# Editing an antibody Fv against a DUF7079 family protein

The target was a DUF7079 family protein from unclassified Thiomonas: MRIQDLGNSMTPDDREFIWTQLADFFTTADVAAYADFPRLAEFPLRDLREIFFGEVAIVCGHNLLGTTPSLSEGFDPDWVKREARRVIARRARGVRGRAAYLASRLVYRCLCGGVWREVEAALARLPRRSAP

The starting Fv, numbered sequentially along each chain, was: VH: EVQLVESGGGLVQPGGSLRLSCAASGFDISVLSMHWVRQAPGKGLEWVASIRPSLGITSYADSVKGRFTISADTSKNTAYLQMNSLRAEDTAVYYCARREWILHSGELYFAVAYWGQGTLVTVSS VL: DIQMTQSPSSLSASVGDRVTITCRASQSVNDNGFAWYQQKPGKAPKLLIYSASNLLSGVPSRFSGSRSGTDFTLTISSLQPEDFATYYCQQTQSNLVLTFGQGTKVELK

Computed backbone of the complex, before any changes:
Amino acid sequence: MRIQDLGNSMTPDDREFIWTQLADFFTTADVAAYADFPRLAEFPLRDLREIFFGEVAIVCGHNLLGTTPSLSEGFDPDWVKREARRVIARRARGVRGRAAYLASRLVYRCLCGGVWREVEAALARLPRRSAP
Amino acid sequence: EVQLVESGGGLVQPGGSLRLSCAASGFDISVLSMHWVRQAPGKGLEWVASIRPSLGITSYADSVKGRFTISADTSKNTAYLQMNSLRAEDTAVYYCARREWILHSGELYFAVAYWGQGTLVTVSS
Amino acid sequence: DIQMTQSPSSLSASVGDRVTITCRASQSVNDNGFAWYQQKPGKAPKLLIYSASNLLSGVPSRFSGSRSGTDFTLTISSLQPEDFATYYCQQTQSNLVLTFGQGTKVELK
Repeated sequence: MRIQDLGNSMTPDDREFIWTQLADFFTTADVAAYADFPRLAEFPLRDLREIFFGEVAIVCGHNLLGTTPSLSEGFDPDWVKREARRVIARRARGVRGRAAYLASRLVYRCLCGGVWREVEAALARLPRRSAP
Repeated sequence: EVQLVESGGGLVQPGGSLRLSCAASGFDISVLSMHWVRQAPGKGLEWVASIRPSLGITSYADSVKGRFTISADTSKNTAYLQMNSLRAEDTAVYYCARREWILHSGELYFAVAYWGQGTLVTVSS
Repeated sequence: DIQMTQSPSSLSASVGDRVTITCRASQSVNDNGFAWYQQKPGKAPKLLIYSASNLLSGVPSRFSGSRSGTDFTLTISSLQPEDFATYYCQQTQSNLVLTFGQGTKVELK
């Protein structure tokens, strides 16, 4: 199954929503105060995981590399959207761009697993797609 | 079933050290945060330290900063509080506590909902 | 840097009384980080109310929480014998710092 097929039913607004919601998990912000978990739960977990590791972690994972992550108010949503679009463009930009993308993805895949487990744990509490 | 069991308390002289343990079951301590909260005899609750392993961060109360270290061993599902340079004012019951998700009307909330029964630390000559 | 000032520090009340405990934040705080706890002697604190006004499952409906500005209020509409305890407010900011009020001891008159 190709990556494009997994995200094919997703609107541009849905993707931007996912980017900004998942980005805040990389911060000390109280995501319970700001996150729309019911709306996140409407998307298949596989799609959220692919967007998380393939796009968001590459943009936001640097926040975990300092000795003390300092971002307590969350990321600027417009910055997150711009950088996520740059990641997608680099992914599509021939051999050199794709190589740089895959290298970054590998690094942040290794670094950001704990953050994904927090996202996954939150969503596990909610009904998915077939909620009454 | 969520459980938190503290251990390692006891009598120690000023300047001494102790390590407290908080063995967790029913959840994964690598997810969300763990906290130490103490209560001196006849006094109120005082936050001591917190850890959020996913972000690699810790926080400490000013009264313990530089003397206490919070840590987590995710393979043993156990949080620790290393207490050095102990003082008489550190005498307290030490609780470990867990911040967790609460589902309410389709929304998720955080709360420090799970507490151990505490372990007594007495710092006395 | 936020302080939580709880009042009164103690009160005496009879079974059936309406009890009100106030907790004032030194600056504006988010409801989501605000909670009320009950503690009986020799026991760990028990969560009663989270997010300022949400009653934890299993807590009797006589307990309620509300907010007006920086003032948070715990109300017990009709005090019961099991409600004699010390009550604490608590807030959390985004960097994992917990701040507790000083406590309010509710005693039998």

All structures and binding effects here were predicted computationally, not measured.

## Trial 1

Heavy-chain Ser30Val and Val31Asn came with light-chain Asn30His. Val31 had packed against target Arg117 and Glu118, while Ser30 grazed target Arg117 and Asn30 target Tyr34. Predicted affinity was much lower than for the starting design, which remained the incumbent. Val30 met target Arg117, Asn31 shifted to target Ala121, and heavy-chain Leu32 lost its backbone hydrogen bond to target Glu118, possibly loosening the loop.

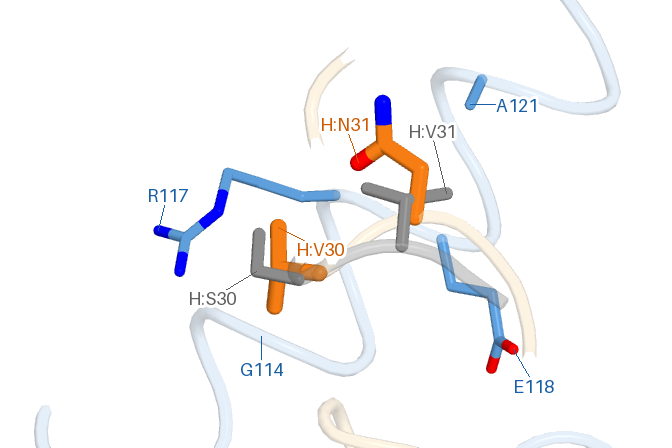
Heavy-chain Val31Asn and Ser30Val (old side chains gray, new orange) beside target Arg117, Glu118 and Ala121 (blue). The close-ups each come from a single predicted structure, whose polar contacts are dashed; the discussion ignores those that don't recur across predictions.

## Trial 2

Heavy-chain Leu103Asn and Glu107Met joined light-chain Gly33Leu. On the target, Leu103 had brushed Arg125 and Leu126, Glu107 had rested on Pro38, and Gly33 had grazed Asp30. The variant was a poorer predicted binder. The heavy-chain contacts persisted and Leu33 added packing against target Asp30 and Ala33, so the contacts did not explain the decline.

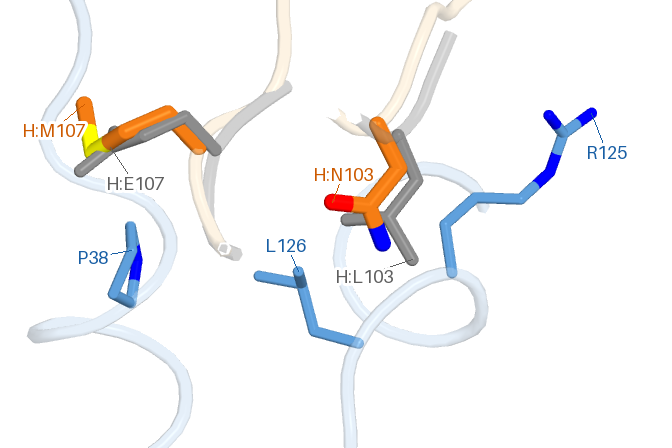
Heavy-chain Leu103Asn and Glu107Met beside target Pro38, Arg125 and Leu126.

## Trial 3

The heavy chain received Arg52Tyr, Trp101Phe and Leu108Gln. Arg52 had formed a salt bridge with target Glu118, while Trp101 and Leu108 both packed against target Phe37, Ala122 and Arg125. The combination was predicted to be very harmful. No reliable pose emerged, plausibly because a charge pair and hydrophobic bulk were removed together.

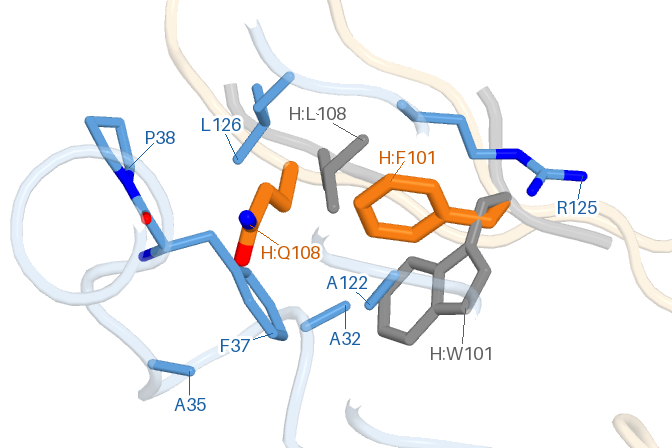
Heavy-chain Trp101Phe and Leu108Gln, overlaid on the earlier pose, with target Phe37, Ala122 and Arg125.

## Trial 4

Heavy-chain Arg52Trp, Ile57Glu and Arg99Lys replaced the arginines paired with target Glu118 and Asp30, and an isoleucine grazing target Thr28. Predicted affinity was far lower, and the Fv could not be placed confidently. Losing a positive charge and adding a negative one may have suited this acidic patch poorly.

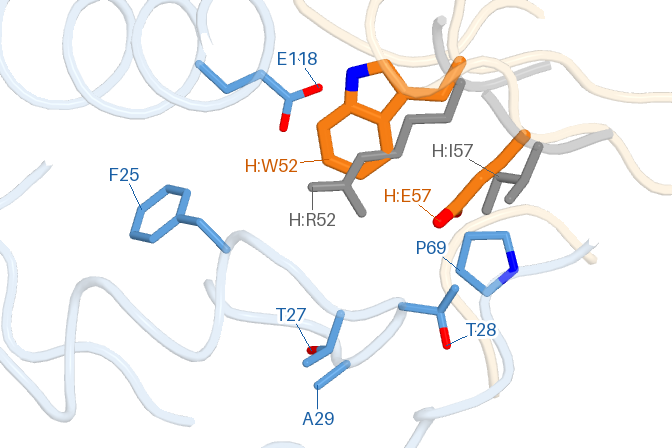
Heavy-chain Arg52Trp and Ile57Glu, overlaid on the earlier pose, with target Thr28 and Glu118.

## Trial 5

Heavy-chain Val31Leu and Ser54Lys accompanied light-chain Gly33Ile. Val31 had contacted target Arg117 and Glu118, Ser54 had hydrogen-bonded to that glutamate, and Gly33 had skimmed target Asp30. This was a much poorer predicted binder, without a dependable pose. All three side chains grew, so crowding was a possible cause.

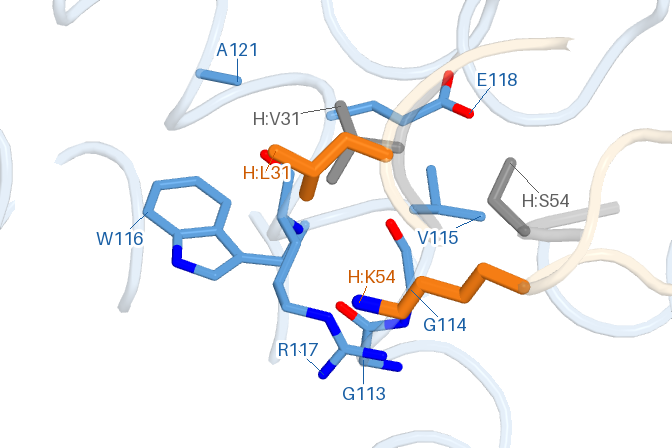
Heavy-chain Val31Leu and Ser54Lys, overlaid on the earlier pose, with target Gly114, Arg117 and Glu118.

## Trial 6

Heavy-chain Ile57Ala and Leu103Tyr came with light-chain Val29Ile. Ile57 had lightly touched target Thr28, Leu103 had brushed target Arg125 and Leu126, and Val29 had no consistent contact. Predicted affinity was higher, and all three edits entered the incumbent. Tyr103 packed against target Leu126 and Pro127, heavy-chain Arg52 gained hydrogen bonds to the backbone of target Phe25 and Thr27, and heavy-chain Ser54 reached target Val115. An aromatic ring plausibly covered the leucine and proline better, although no edit was isolated.

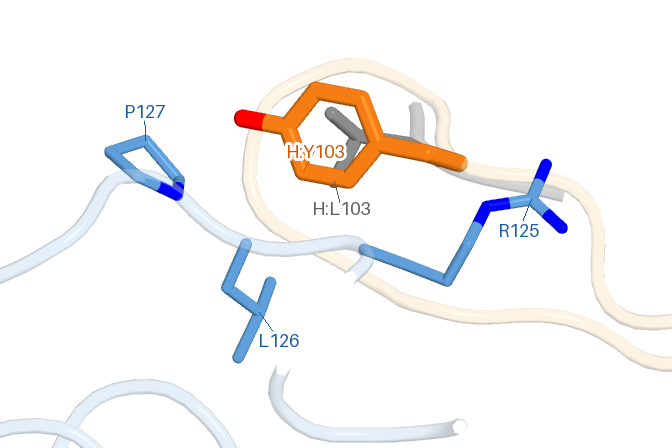
Heavy-chain Leu103Tyr beside target Arg125, Leu126 and Pro127.

## Trial 7

Heavy-chain Arg52His and Leu108Tyr joined light-chain Asn95Ser. Arg52 had linked target Phe25, Thr27 and Glu118, Leu108 had lain against target Phe37 and Leu126, and Asn95 had shared a backbone hydrogen bond with target Thr28. The edits were predicted to be strongly harmful, leaving the pose uncertain. Histidine, shorter and mostly neutral, probably could not reproduce arginine's network.

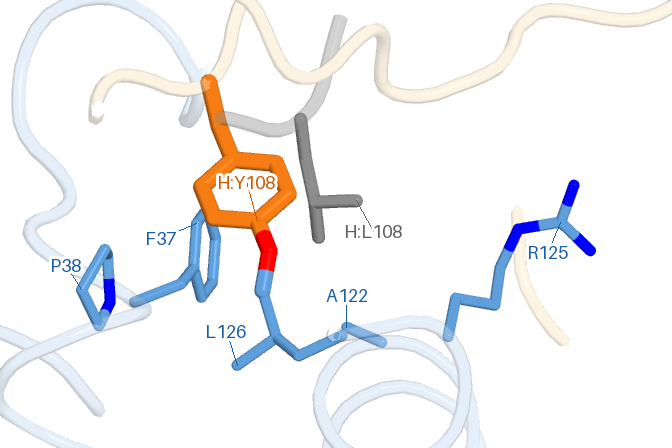
Heavy-chain Leu108Tyr beside target Phe37, Ala122 and Leu126.

## Trial 8

The heavy-chain edits were Asp28Tyr, Leu108Glu and Phe110Leu. Asp28 had lacked a steady partner, Leu108 had covered the patch around target Phe37, and Phe110 had packed against target Asp30 and Ala32. A far poorer predicted binder resulted, with no trustworthy pose. Placing glutamate against a largely hydrophobic patch was a likely cost.

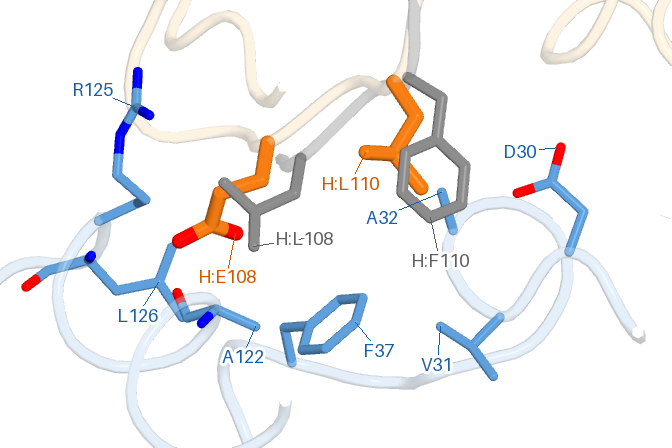
Heavy-chain Leu108Glu and Phe110Leu, overlaid on the earlier pose, with target Asp30, Ala32 and Phe37.

## Trial 9

Heavy-chain Phe110Trp changed the ring over target Asp30 and Ala32, while light-chain Ser94Tyr and Leu96Ser changed two residues resting on target Thr28. Predicted affinity was much lower. Trp110 additionally reached target Ala33, but both light-chain positions left target Thr28, and heavy-chain Leu32 lost its bond to target Glu118. These losses may have outweighed the extra packing.

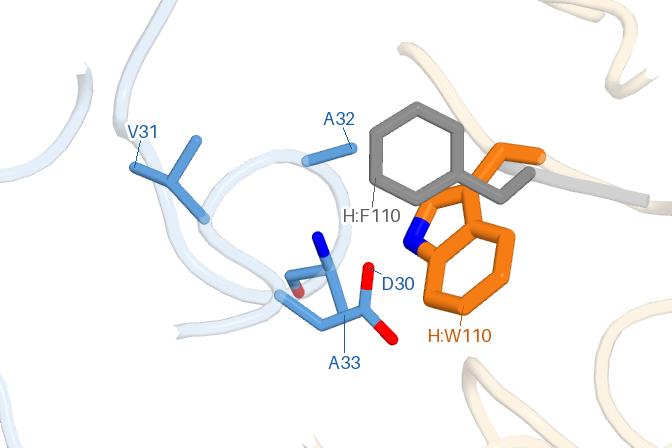
Heavy-chain Phe110Trp beside target Asp30, Ala32 and Ala33.

## Trial 10

Heavy-chain Glu100Val replaced the salt-bridge partner of target Arg125, and light-chain Ser94Asn and Asn95Asp altered two neighbours of target Thr28. Together they were predicted to be very harmful. Val100 and Asp95 made no lasting contact, and heavy-chain Arg99 lost its bridge to target Asp30. Leaving target Arg125 without its glutamate plausibly contributed.

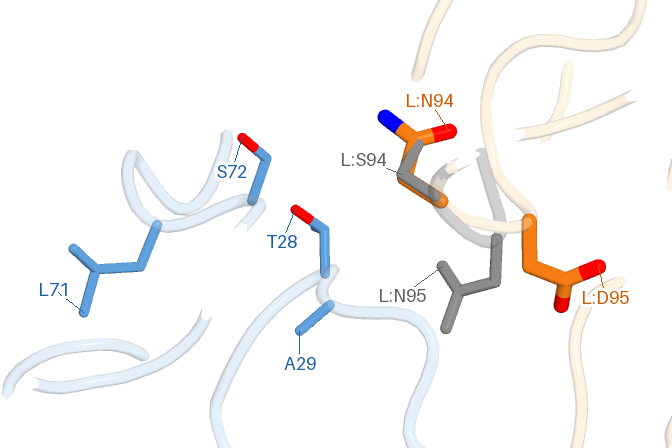
Light-chain Ser94Asn and Asn95Asp beside target Thr28 and Ser72.

## Trial 11

Heavy-chain Arg52Lys and Leu55Ile accompanied light-chain Asn30Gly. Arg52 had held target Phe25, Thr27 and Glu118, Leu55 had covered target Phe26 through Thr28, and Asn30 had grazed target Ala33. Predicted affinity was lower. Ile55 reached target Leu64, while Lys52 kept the salt bridge but lost the bond to target Phe25. This suggested that arginine's multiple hydrogen-bond donors mattered beyond its charge, although contacts elsewhere also changed.

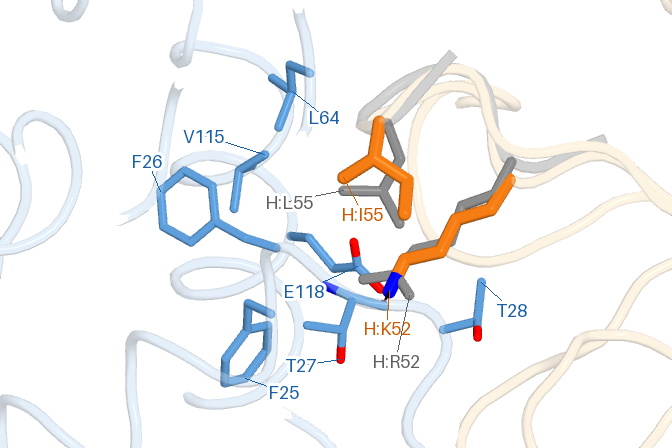
Heavy-chain Leu55Ile and Arg52Lys beside target Phe25, Thr27, Leu64 and Glu118.

## Trial 12

Heavy-chain Arg52Phe and Arg99Lys changed the partners of target Glu118 and Asp30, and light-chain Asn30Leu changed a residue skimming target Ala33. The variant was a much poorer predicted binder and had no convincing placement. Phenylalanine's inability to supply arginine's polar bonds was a likely factor.

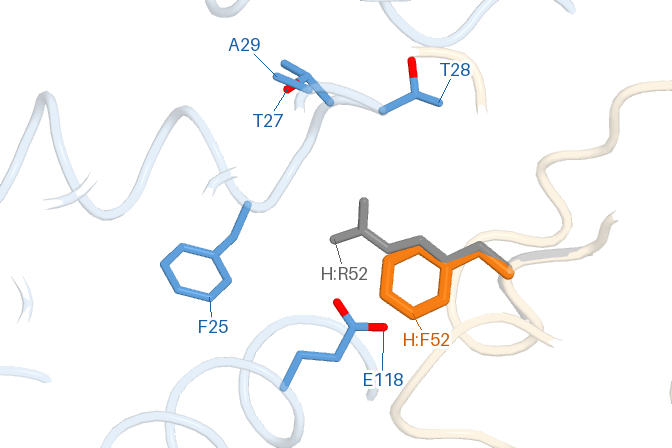
Heavy-chain Arg52Phe, overlaid on the earlier pose, with target Phe25, Thr27 and Glu118.

## Trial 13

The heavy chain received Ser30Val, Leu55Ile and Phe110Thr. Ser30 had brushed target Arg117 and Glu118, Leu55 had covered target Phe26 through Thr28, and Phe110 had rested on target Asp30 and Ala32. This was a better predicted binder and became the incumbent.

Val30 packed against target Gly114 and Arg117, Ile55 exchanged target Thr28 for Leu64, and Thr110 only grazed target Ala32. Heavy-chain Trp101 gained packing against target Phe25 and a hydrogen bond to the backbone of target Glu118. These gains apparently outweighed losing the heavy-chain Arg99 salt bridge and two light-chain hydrogen bonds. Ser30Val and Leu55Ile had each appeared in a poorer variant, so credit belonged to the combination.

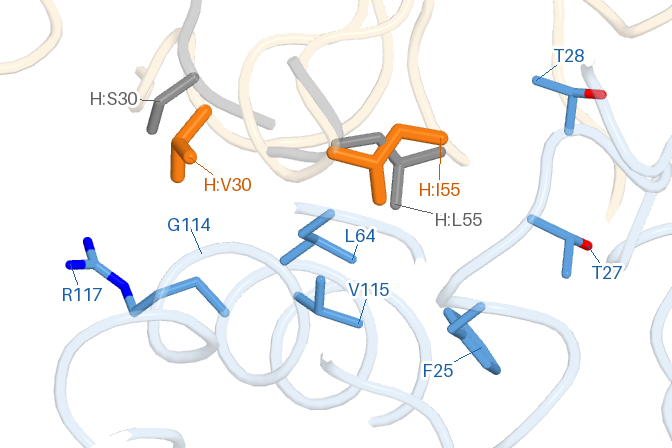
Heavy-chain Leu55Ile and Ser30Val beside target Thr27, Leu64, Gly114 and Arg117.

## Trial 14

Heavy-chain Tyr103Glu and Tyr109Met joined light-chain Ser94Leu. Tyr103 had packed along target Arg125 through Pro127, while Tyr109 grazed target Ala32 and Ser94 target Thr28 and Ser72. Predicted affinity was far lower, with no reliable pose. Exchanging the ring at position 103 for a charge probably sacrificed hydrophobic packing.

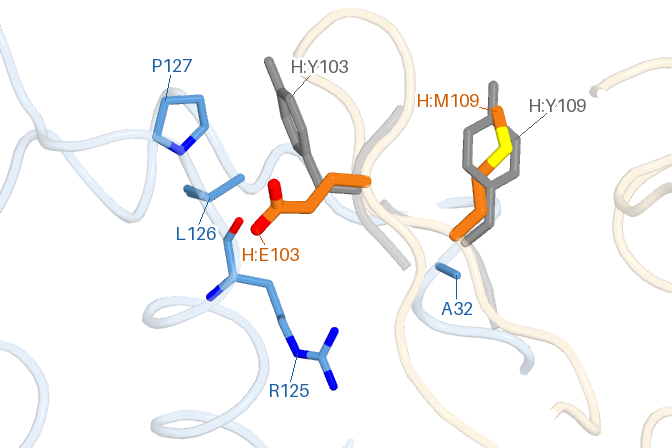
Heavy-chain Tyr103Glu and Tyr109Met, overlaid on the earlier pose, with target Ala32, Leu126 and Pro127.

## Trial 15

Heavy-chain Val31Tyr came with light-chain Ser94Lys and Asn95Lys. Val31 had contacted target Arg117, Glu118 and Ala121, Ser94 had brushed target Thr28 and Ser72, and Asn95 had hydrogen-bonded to target Asp30. The set was predicted to be strongly harmful. Lys94 formed a salt bridge with target Asp24 and both lysines touched target Glu73, but the pose shifted. Heavy-chain Val30 lost its packing and heavy-chain Leu32 its bond to target Glu118, suggesting that the new contacts came at the heavy chain's expense.

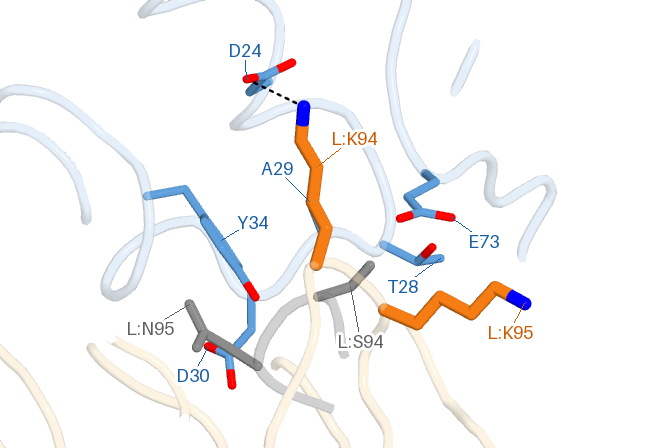
Light-chain Ser94Lys and Asn95Lys, with the old binder overlaid on the new pose, beside target Asp24, Asp30 and Glu73.

## The final design

The trial 13 design was best overall, and a far better predicted binder than the start. It carried heavy-chain Ser30Val, Leu55Ile, Ile57Ala, Leu103Tyr and Phe110Thr, plus light-chain Val29Ile.

Its sequence was: VH: EVQLVESGGGLVQPGGSLRLSCAASGFDIVVLSMHWVRQAPGKGLEWVASIRPSIGATSYADSVKGRFTISADTSKNTAYLQMNSLRAEDTAVYYCARREWIYHSGELYTAVAYWGQGTLVTVSS VL: DIQMTQSPSSLSASVGDRVTITCRASQSINDNGFAWYQQKPGKAPKLLIYSASNLLSGVPSRFSGSRSGTDFTLTISSLQPEDFATYYCQQTQSNLVLTFGQGTKVELK

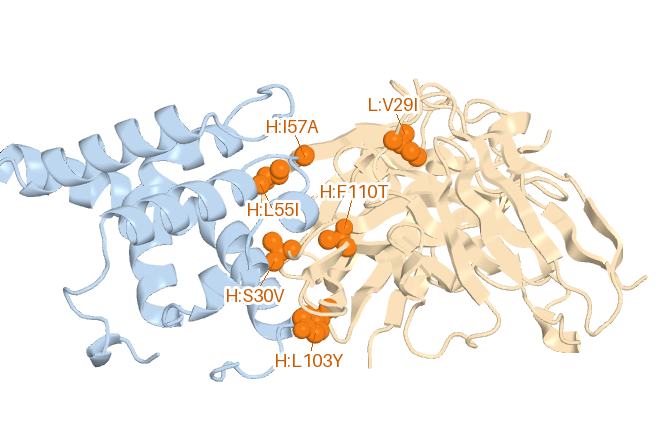
The final complex, with the target pale blue, the binder pale orange and side chains differing from the start as orange spheres.

## What the predictions favored

The heavy chain carried most of the confidently modelled interface. Around target Glu118, the predictions favored heavy-chain Arg52 for charge and hydrogen bonding, a small polar Ser54, compact valines at 30 and 31, and the Leu32 backbone bond. They also favored hydrophobic heavy-chain residues: Trp101 and Leu108 against target Phe37 and Ala122, aromatic Tyr103 against target Leu126 and Pro127, and Ile55 against target Phe26 and Leu64. Acidic heavy-chain Asp28 and Glu100 paired with target Arg117 and Arg125, whereas heavy-chain position 110 did not need a ring.

Because edits always came in groups, single-position lessons remained inferences. The predictions argued against replacing heavy-chain Arg52, even with lysine, enlarging heavy-chain Val31 or Ser54, making heavy-chain Leu108 polar or bulkier, or chasing light-chain contacts that displaced the heavy chain's hold on target Glu118.